# Designing a minibinder against a Caudoviricetes RuvC-like resolvase

This site on a Caudoviricetes RuvC-like resolvase posed a mixed chemical problem. Hydrophobic side chains on a helix and its adjoining loop lay among charged residues and exposed backbone, so a binder had to cover nonpolar surface while accommodating polar neighbors. All structures and outcomes described here were computed rather than measured.

Target sequence: MTLTSLAVGLDLSLTAAGVASFEVFDDGPPIGTARTFGRKGKKGEPLYMRVSRIQQLHDQIIKRVFSLERLPDIAFIESPAQGQTTGSHHDRSWLWGKVVDTLLEETIPVVEVTPQKAKKYATGKGNASKSEVMAAMIRRHLDVEILDDNQSDALALAAMASRFRGYPVEKTISKASLEAMDGIEVG

Starting minibinder, 68 residues: ISARKIEFLQIIIDVLAPEMTDGERAEAESLYARARDDDDRDAYRRAMALLQRRADLDEAEDRRRNGL

Predicted structure:
């Protein structure tokens, strides 16, 4: 049994960042994992504590990603929110940038995916609710321990990443879900 | 049987429950209780098999309605 593909999906958030992976082997079923990292912030946290939280979370995510069987062949990451200027959105975008920078420094390709495309991949509908995405991903991947909606969102991204590399992890997939892959390019 | 596996088993039961028969639900809950309370690995395996069969039936019904 030889590992042929390792794809990672990232749904970054300060409070509940989802980190998922799919490993595909030359003989045997794919293996998926999903984990959540993060903590609630405190109101009025000074800058140095916000920086520390971001750095610690980045290190946890990177440690998880680099503890896999090998370096990922590719990572799919959910796009940051556009047009937001609040402090909490700044810190989320900061975390996002740090993680992307670390992955690119290791020459891991990173692909951005809109929330609408990830939802469409999971459910066939770009406007699906978080609970609809979670139920769909659980039904699709009963062999992956999906414990919350952040994990299901990340797993959808990992599944998309694996398919993008030519290693689909679904036994079957609807045309509507597959259409979510249209137009995805390495940026 | 890890706490993570037991938590996930409960989540699967909750997700599939709306489509399950009363018999399936009763059996799944009984197997879940044995896995959780008695560390019964056979009950865990049987619960997962039952839930996989339910998920497969739901998928087949969905394909039939949508003409797939």

Binder helix 1 supplied most of the starting interface. Its F8 sat against target I138, L142 and the loop from V144 to L147, while binder R4 and K5 formed salt bridges with target E145. From binder helix 3, Q52 met target L142 and D58 paired with target R139. Each mutant was made from, and compared with, the best design so far, called the template.

## The target helix and its adjoining loop

V15F/Q52Y was predicted to be strongly unfavorable for binding. Binder V15 had fitted against A135, I138 and R139 on the target helix, with a backbone hydrogen bond to R139. Aromatic rings may have been too bulky there or beside target L142, but the mutant could not be placed reliably, and the template stayed.

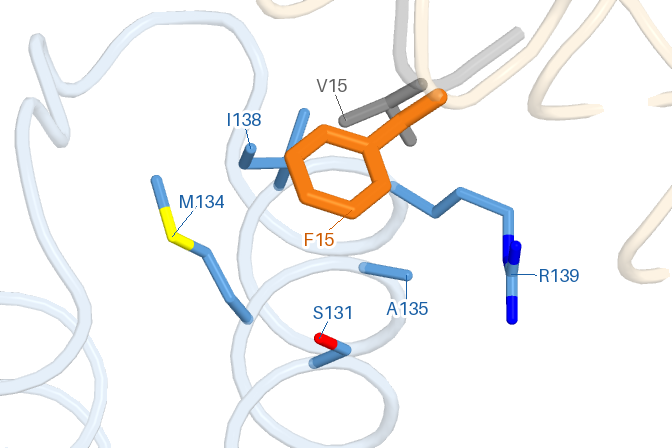
V15F near target A135, I138 and R139, with the old side chain gray, the new one orange and target residues blue. Throughout, dashed lines are the polar contacts of just the one model drawn; the text follows the consensus of the predictions, so the two can differ.

For I11W/I12Y/Q52W, the computed verdict was severely detrimental. Binder I11 had rested on target L147, and binder I12 and Q52 on target L142. No dependable binding arrangement emerged. The large rings might have crowded these leucines, though no single mutation could be blamed.

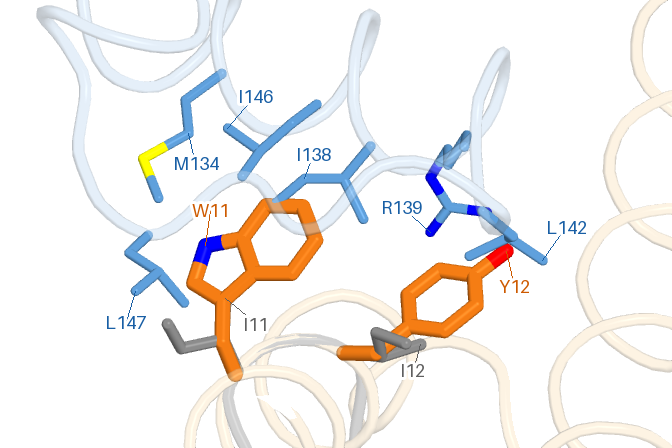
I11W/I12Y laid onto the earlier design's pose, near target I138, L142 and L147.

Predicted binding worsened sharply with F8A/Q52Y/D58G. The mutations removed the binder's ring against the target loop, enlarged a neighbor of target L142 and deleted the charge paired with target R139. Glycine can also weaken a helix. With the mutant's placement uncertain, any of these could have contributed.

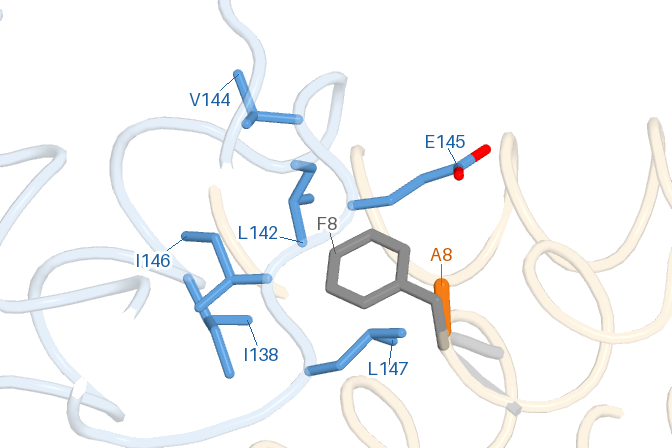
F8A laid onto the earlier design's pose, beside target I138, L142 and V144 to L147.

## The binder's periphery and helix 1

Introduced into the template, I1V/Y44H boosted modelled binding. Neither binder position, in the terminal loop and helix 3 respectively, made steady target contact before or after, so the contacts did not explain the gain. This mutant became the template.

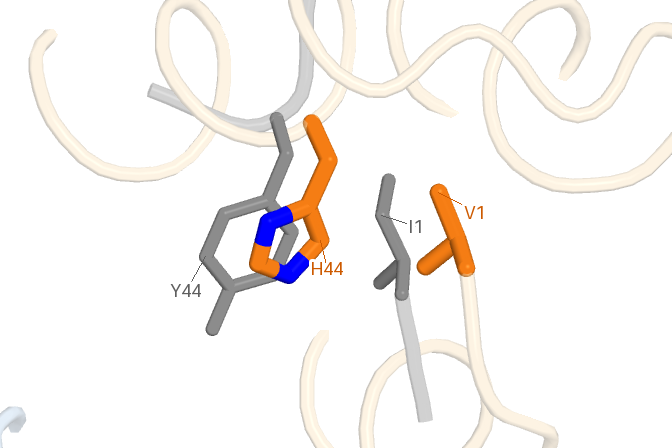
I1V/Y44H, with no target residue close enough to be drawn.

F8W was computed to be unfavorable and was not kept. Tryptophan retained most of the phenylalanine's packing, reached target L142 and hydrogen-bonded to its backbone. However, binder residues 7 and 8 both lost target L147, and binder K5 lost its salt bridge to target E145. Those losses apparently outweighed the new bond.

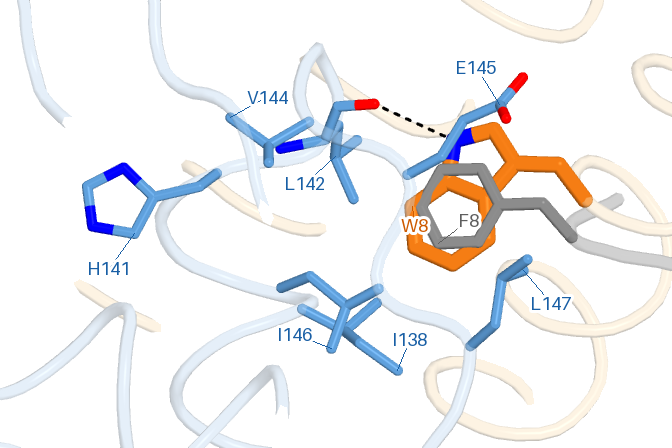
F8W among target I138, L142, E145 and L147.

The prediction for E7S was detrimental. Binder E7 had lain against target L147, probably through the nonpolar stem of its side chain, whereas serine made no steady contact. The salt bridge from binder K5 to target E145 also disappeared, and either loss could have mattered.

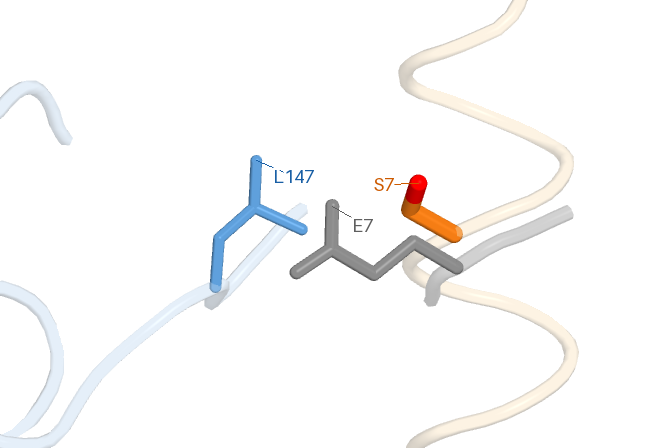
E7S beside target L147.

Modelled binding was far worse with F8L/L16F/D58S. Leucine replaced the binder's ring at the target loop, while the other mutations altered the packing and salt bridge that binder L16 and D58 had offered target R139. The complex was too uncertain to reveal new contacts.

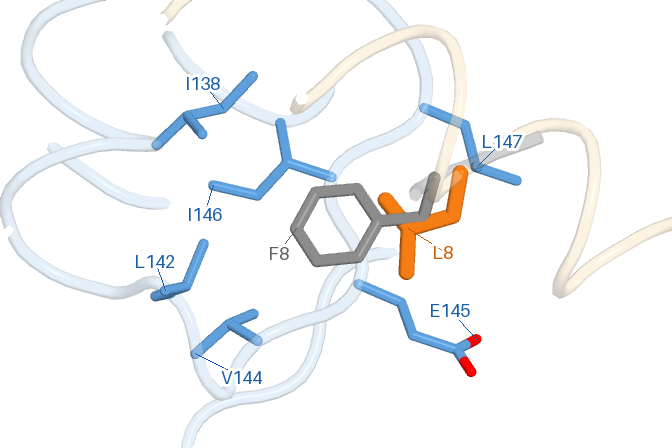
F8L facing target I138, L142 and V144 to L147.

Swapped into the template, I11M/L16I/D58E greatly impaired predicted binding. The original binder residues had contacted target L147 and R139, and the mutant had no reliable placement. Each mutation preserved chemical class, suggesting that length or branching mattered at one or more of these positions.

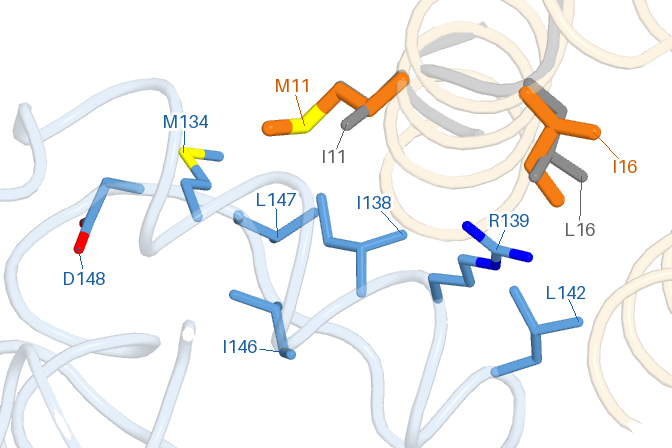
I11M/L16I near target M134, R139 and L147.

## The target loop from L142 to L147

M48R was favorable in the prediction and was carried forward. On binder helix 3, methionine had only grazed target L142, whereas arginine hydrogen-bonded to that residue's backbone. A long side chain ending in hydrogen-bond donors plausibly suited an exposed carbonyl of the loop.

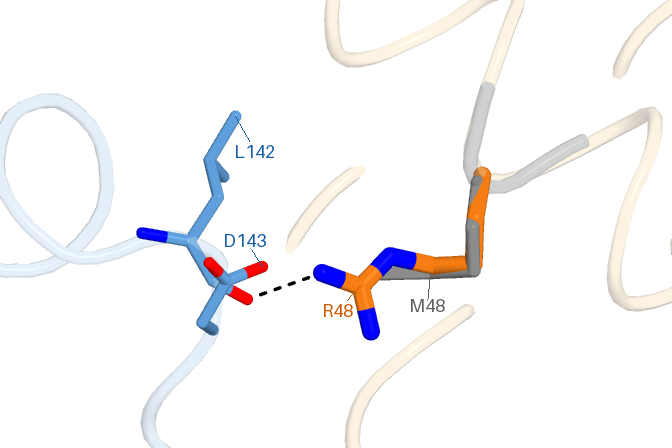
M48R beside target L142 and D143.

For F8H/Q10R/R48M, the computed verdict was beneficial, making it the template. Binder H8 traded the phenylalanine's broad packing for a hydrogen bond to the backbone of target V144, while still lying against target E145. Binder residue 10 made no steady contact in either form, and restoring M48 gave up the bond to target L142.

Elsewhere, binder V15 regained a backbone hydrogen bond to target R139, while binder R4 and D58 lost packing on target R35 and R139, respectively. A compact polar ring may have suited the loop backbone, but its contribution was not isolated.

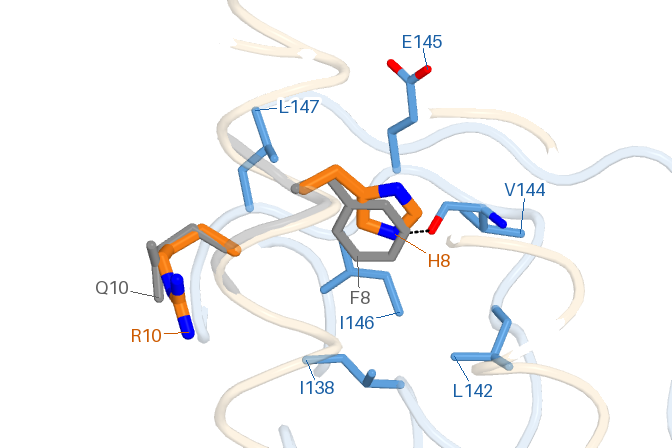
F8H/Q10R with target I138, V144, E145 and L147.

Predicted binding held about steady with E7A/A33R, and the template was unchanged. Binder A7 still brushed target L147, binder I11 gained packing on target I138, and residue 33 on binder helix 2 remained without steady contact. The full glutamate side chain therefore seemed dispensable in this setting.

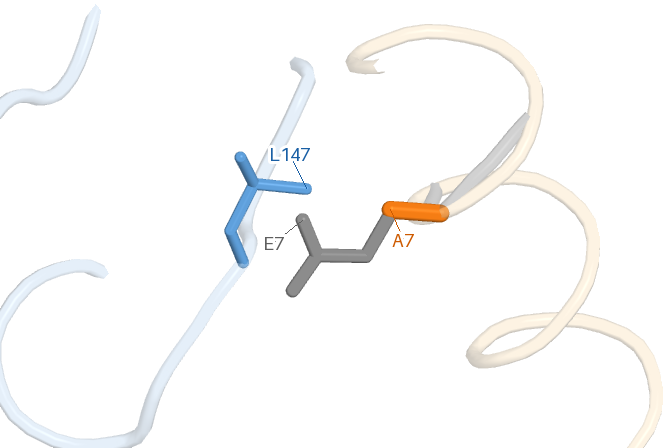
E7A next to target L147.

Placed in the template, E7T/H8Y impaired computed binding. Tyrosine packed broadly along the target loop and hydrogen-bonded to the backbones of L142 and V144, but threonine lost target L147, as serine had.

Target R139 lost its bonds to binder V15 and D58 and paired instead with binder E59, which released target T172. New packing by binder M48 on target L142 and binder R63 on target T172 did not rescue the mutant. The rearrangement may have cost more than the larger ring supplied.

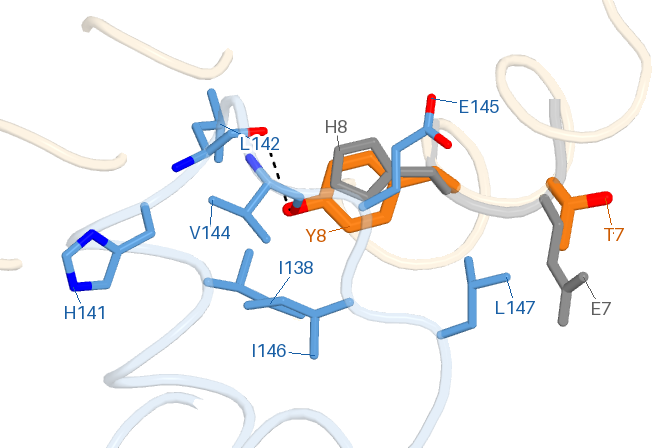
E7T/H8Y with target L142, V144 and L147.

E7A/I11L/I12A had essentially no predicted effect and was not adopted. Binder A7 only skimmed target L147, and binder L11 kept that contact but lost target M134. Binder A12 touched target I138 and L142 lightly, where isoleucine had packed against L142. Added packing by binder H8 on target V144 and I146, and by binder R4 on target R35, may have compensated.

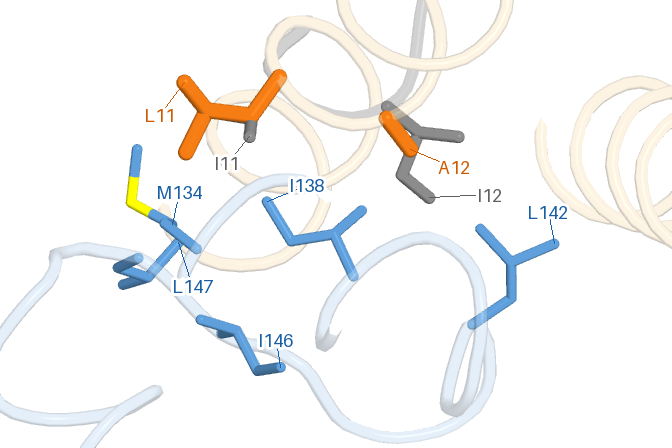
I11L/I12A near target M134, I138, L142 and L147.

## Around target R139 and L142

The modelled verdict on H8W/Q52F/A55I was strongly detrimental. Binder H8 had bonded to target V144, binder Q52 had rested on target L142, and binder A55 had lightly touched target R139 and L142. Enlarging all three may have prevented a close fit, although no trustworthy complex was available to show this.

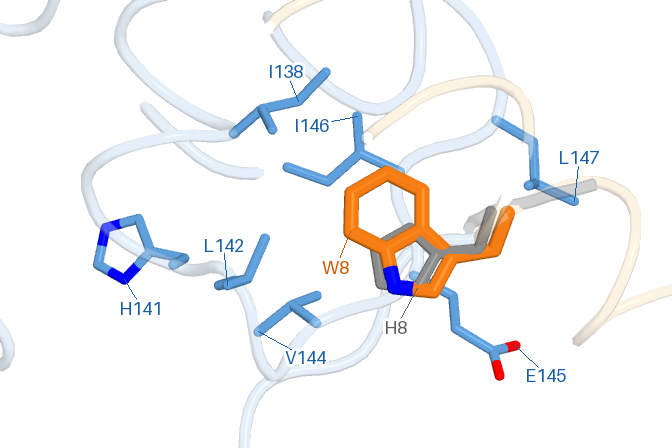
H8W facing target L142, V144 and E145.

Expected binding worsened with L16V. Binder L16 had packed against target R139, but the shorter valine made no steady contact, and binder D58 lost its salt bridge to that arginine. Leucine may have helped position the arginine for pairing. New packing of binder H8 on target L147 did not make up the difference.

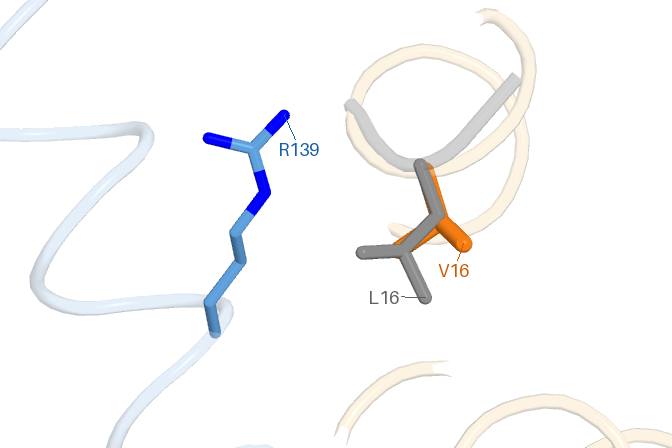
L16V beside target R139.

Introduced into the template, I12A/E19R left predicted binding about the same and was not retained. Binder A12 again only grazed target I138 and L142, and binder R19 lost the glutamate's faint contact with target R139. Binder L16 and M48 gained packing on target L142, perhaps covering for the missing isoleucine, and binder R4 regained packing on target R35.

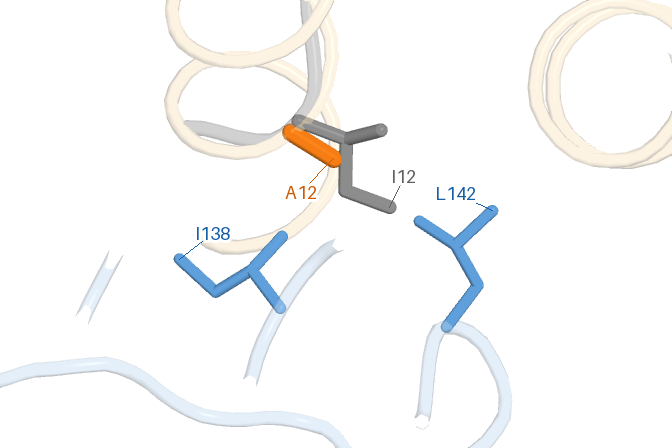
I12A near target I138 and L142.

## The whole interface

The best design was the template produced by F8H/Q10R/R48M. It differed from the start by I1V/F8H/Q10R/Y44H and was predicted to be far better, with a confidently modelled interface.

Final sequence: VSARKIEHLRIIIDVLAPEMTDGERAEAESLYARARDDDDRDAHRRAMALLQRRADLDEAEDRRRNGL

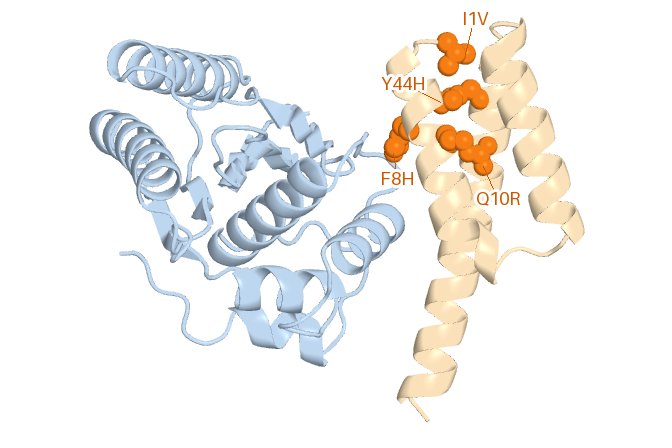
The final complex, with the target pale blue, the binder pale orange and side chains that differ from the start shown as orange spheres.

Along the target loop, the predictions favored a binder with a compact hydrogen-bonding ring, H8, at the backbone of target V144, and positive R4 and K5 paired with target E145. Against the target helix, they favored a small aliphatic residue at binder position 15, leucine's reach at 16 and an aspartate at 58 to pair with target R139. Binder I11 covered target M134 and L147, binder Q52 met target L142, and binder E59 hydrogen-bonded to target T172. Most of these positions were never varied alone, and binder R4, K5 and E59 were never varied at all.

Binder positions 7 and 12 tolerated alanine in combination, and arginine at 48 helped while F8 was present. The predictions argued against serine at binder position 7, valine at 16, tryptophan at 8 and the E7T/H8Y pair. Every mutant that put an aromatic ring at binder position 52 or replaced D58 fared far worse, though always alongside other mutations. Overall, they favored modest side chains that preserved the pairings with target E145 and R139 over added aromatic bulk.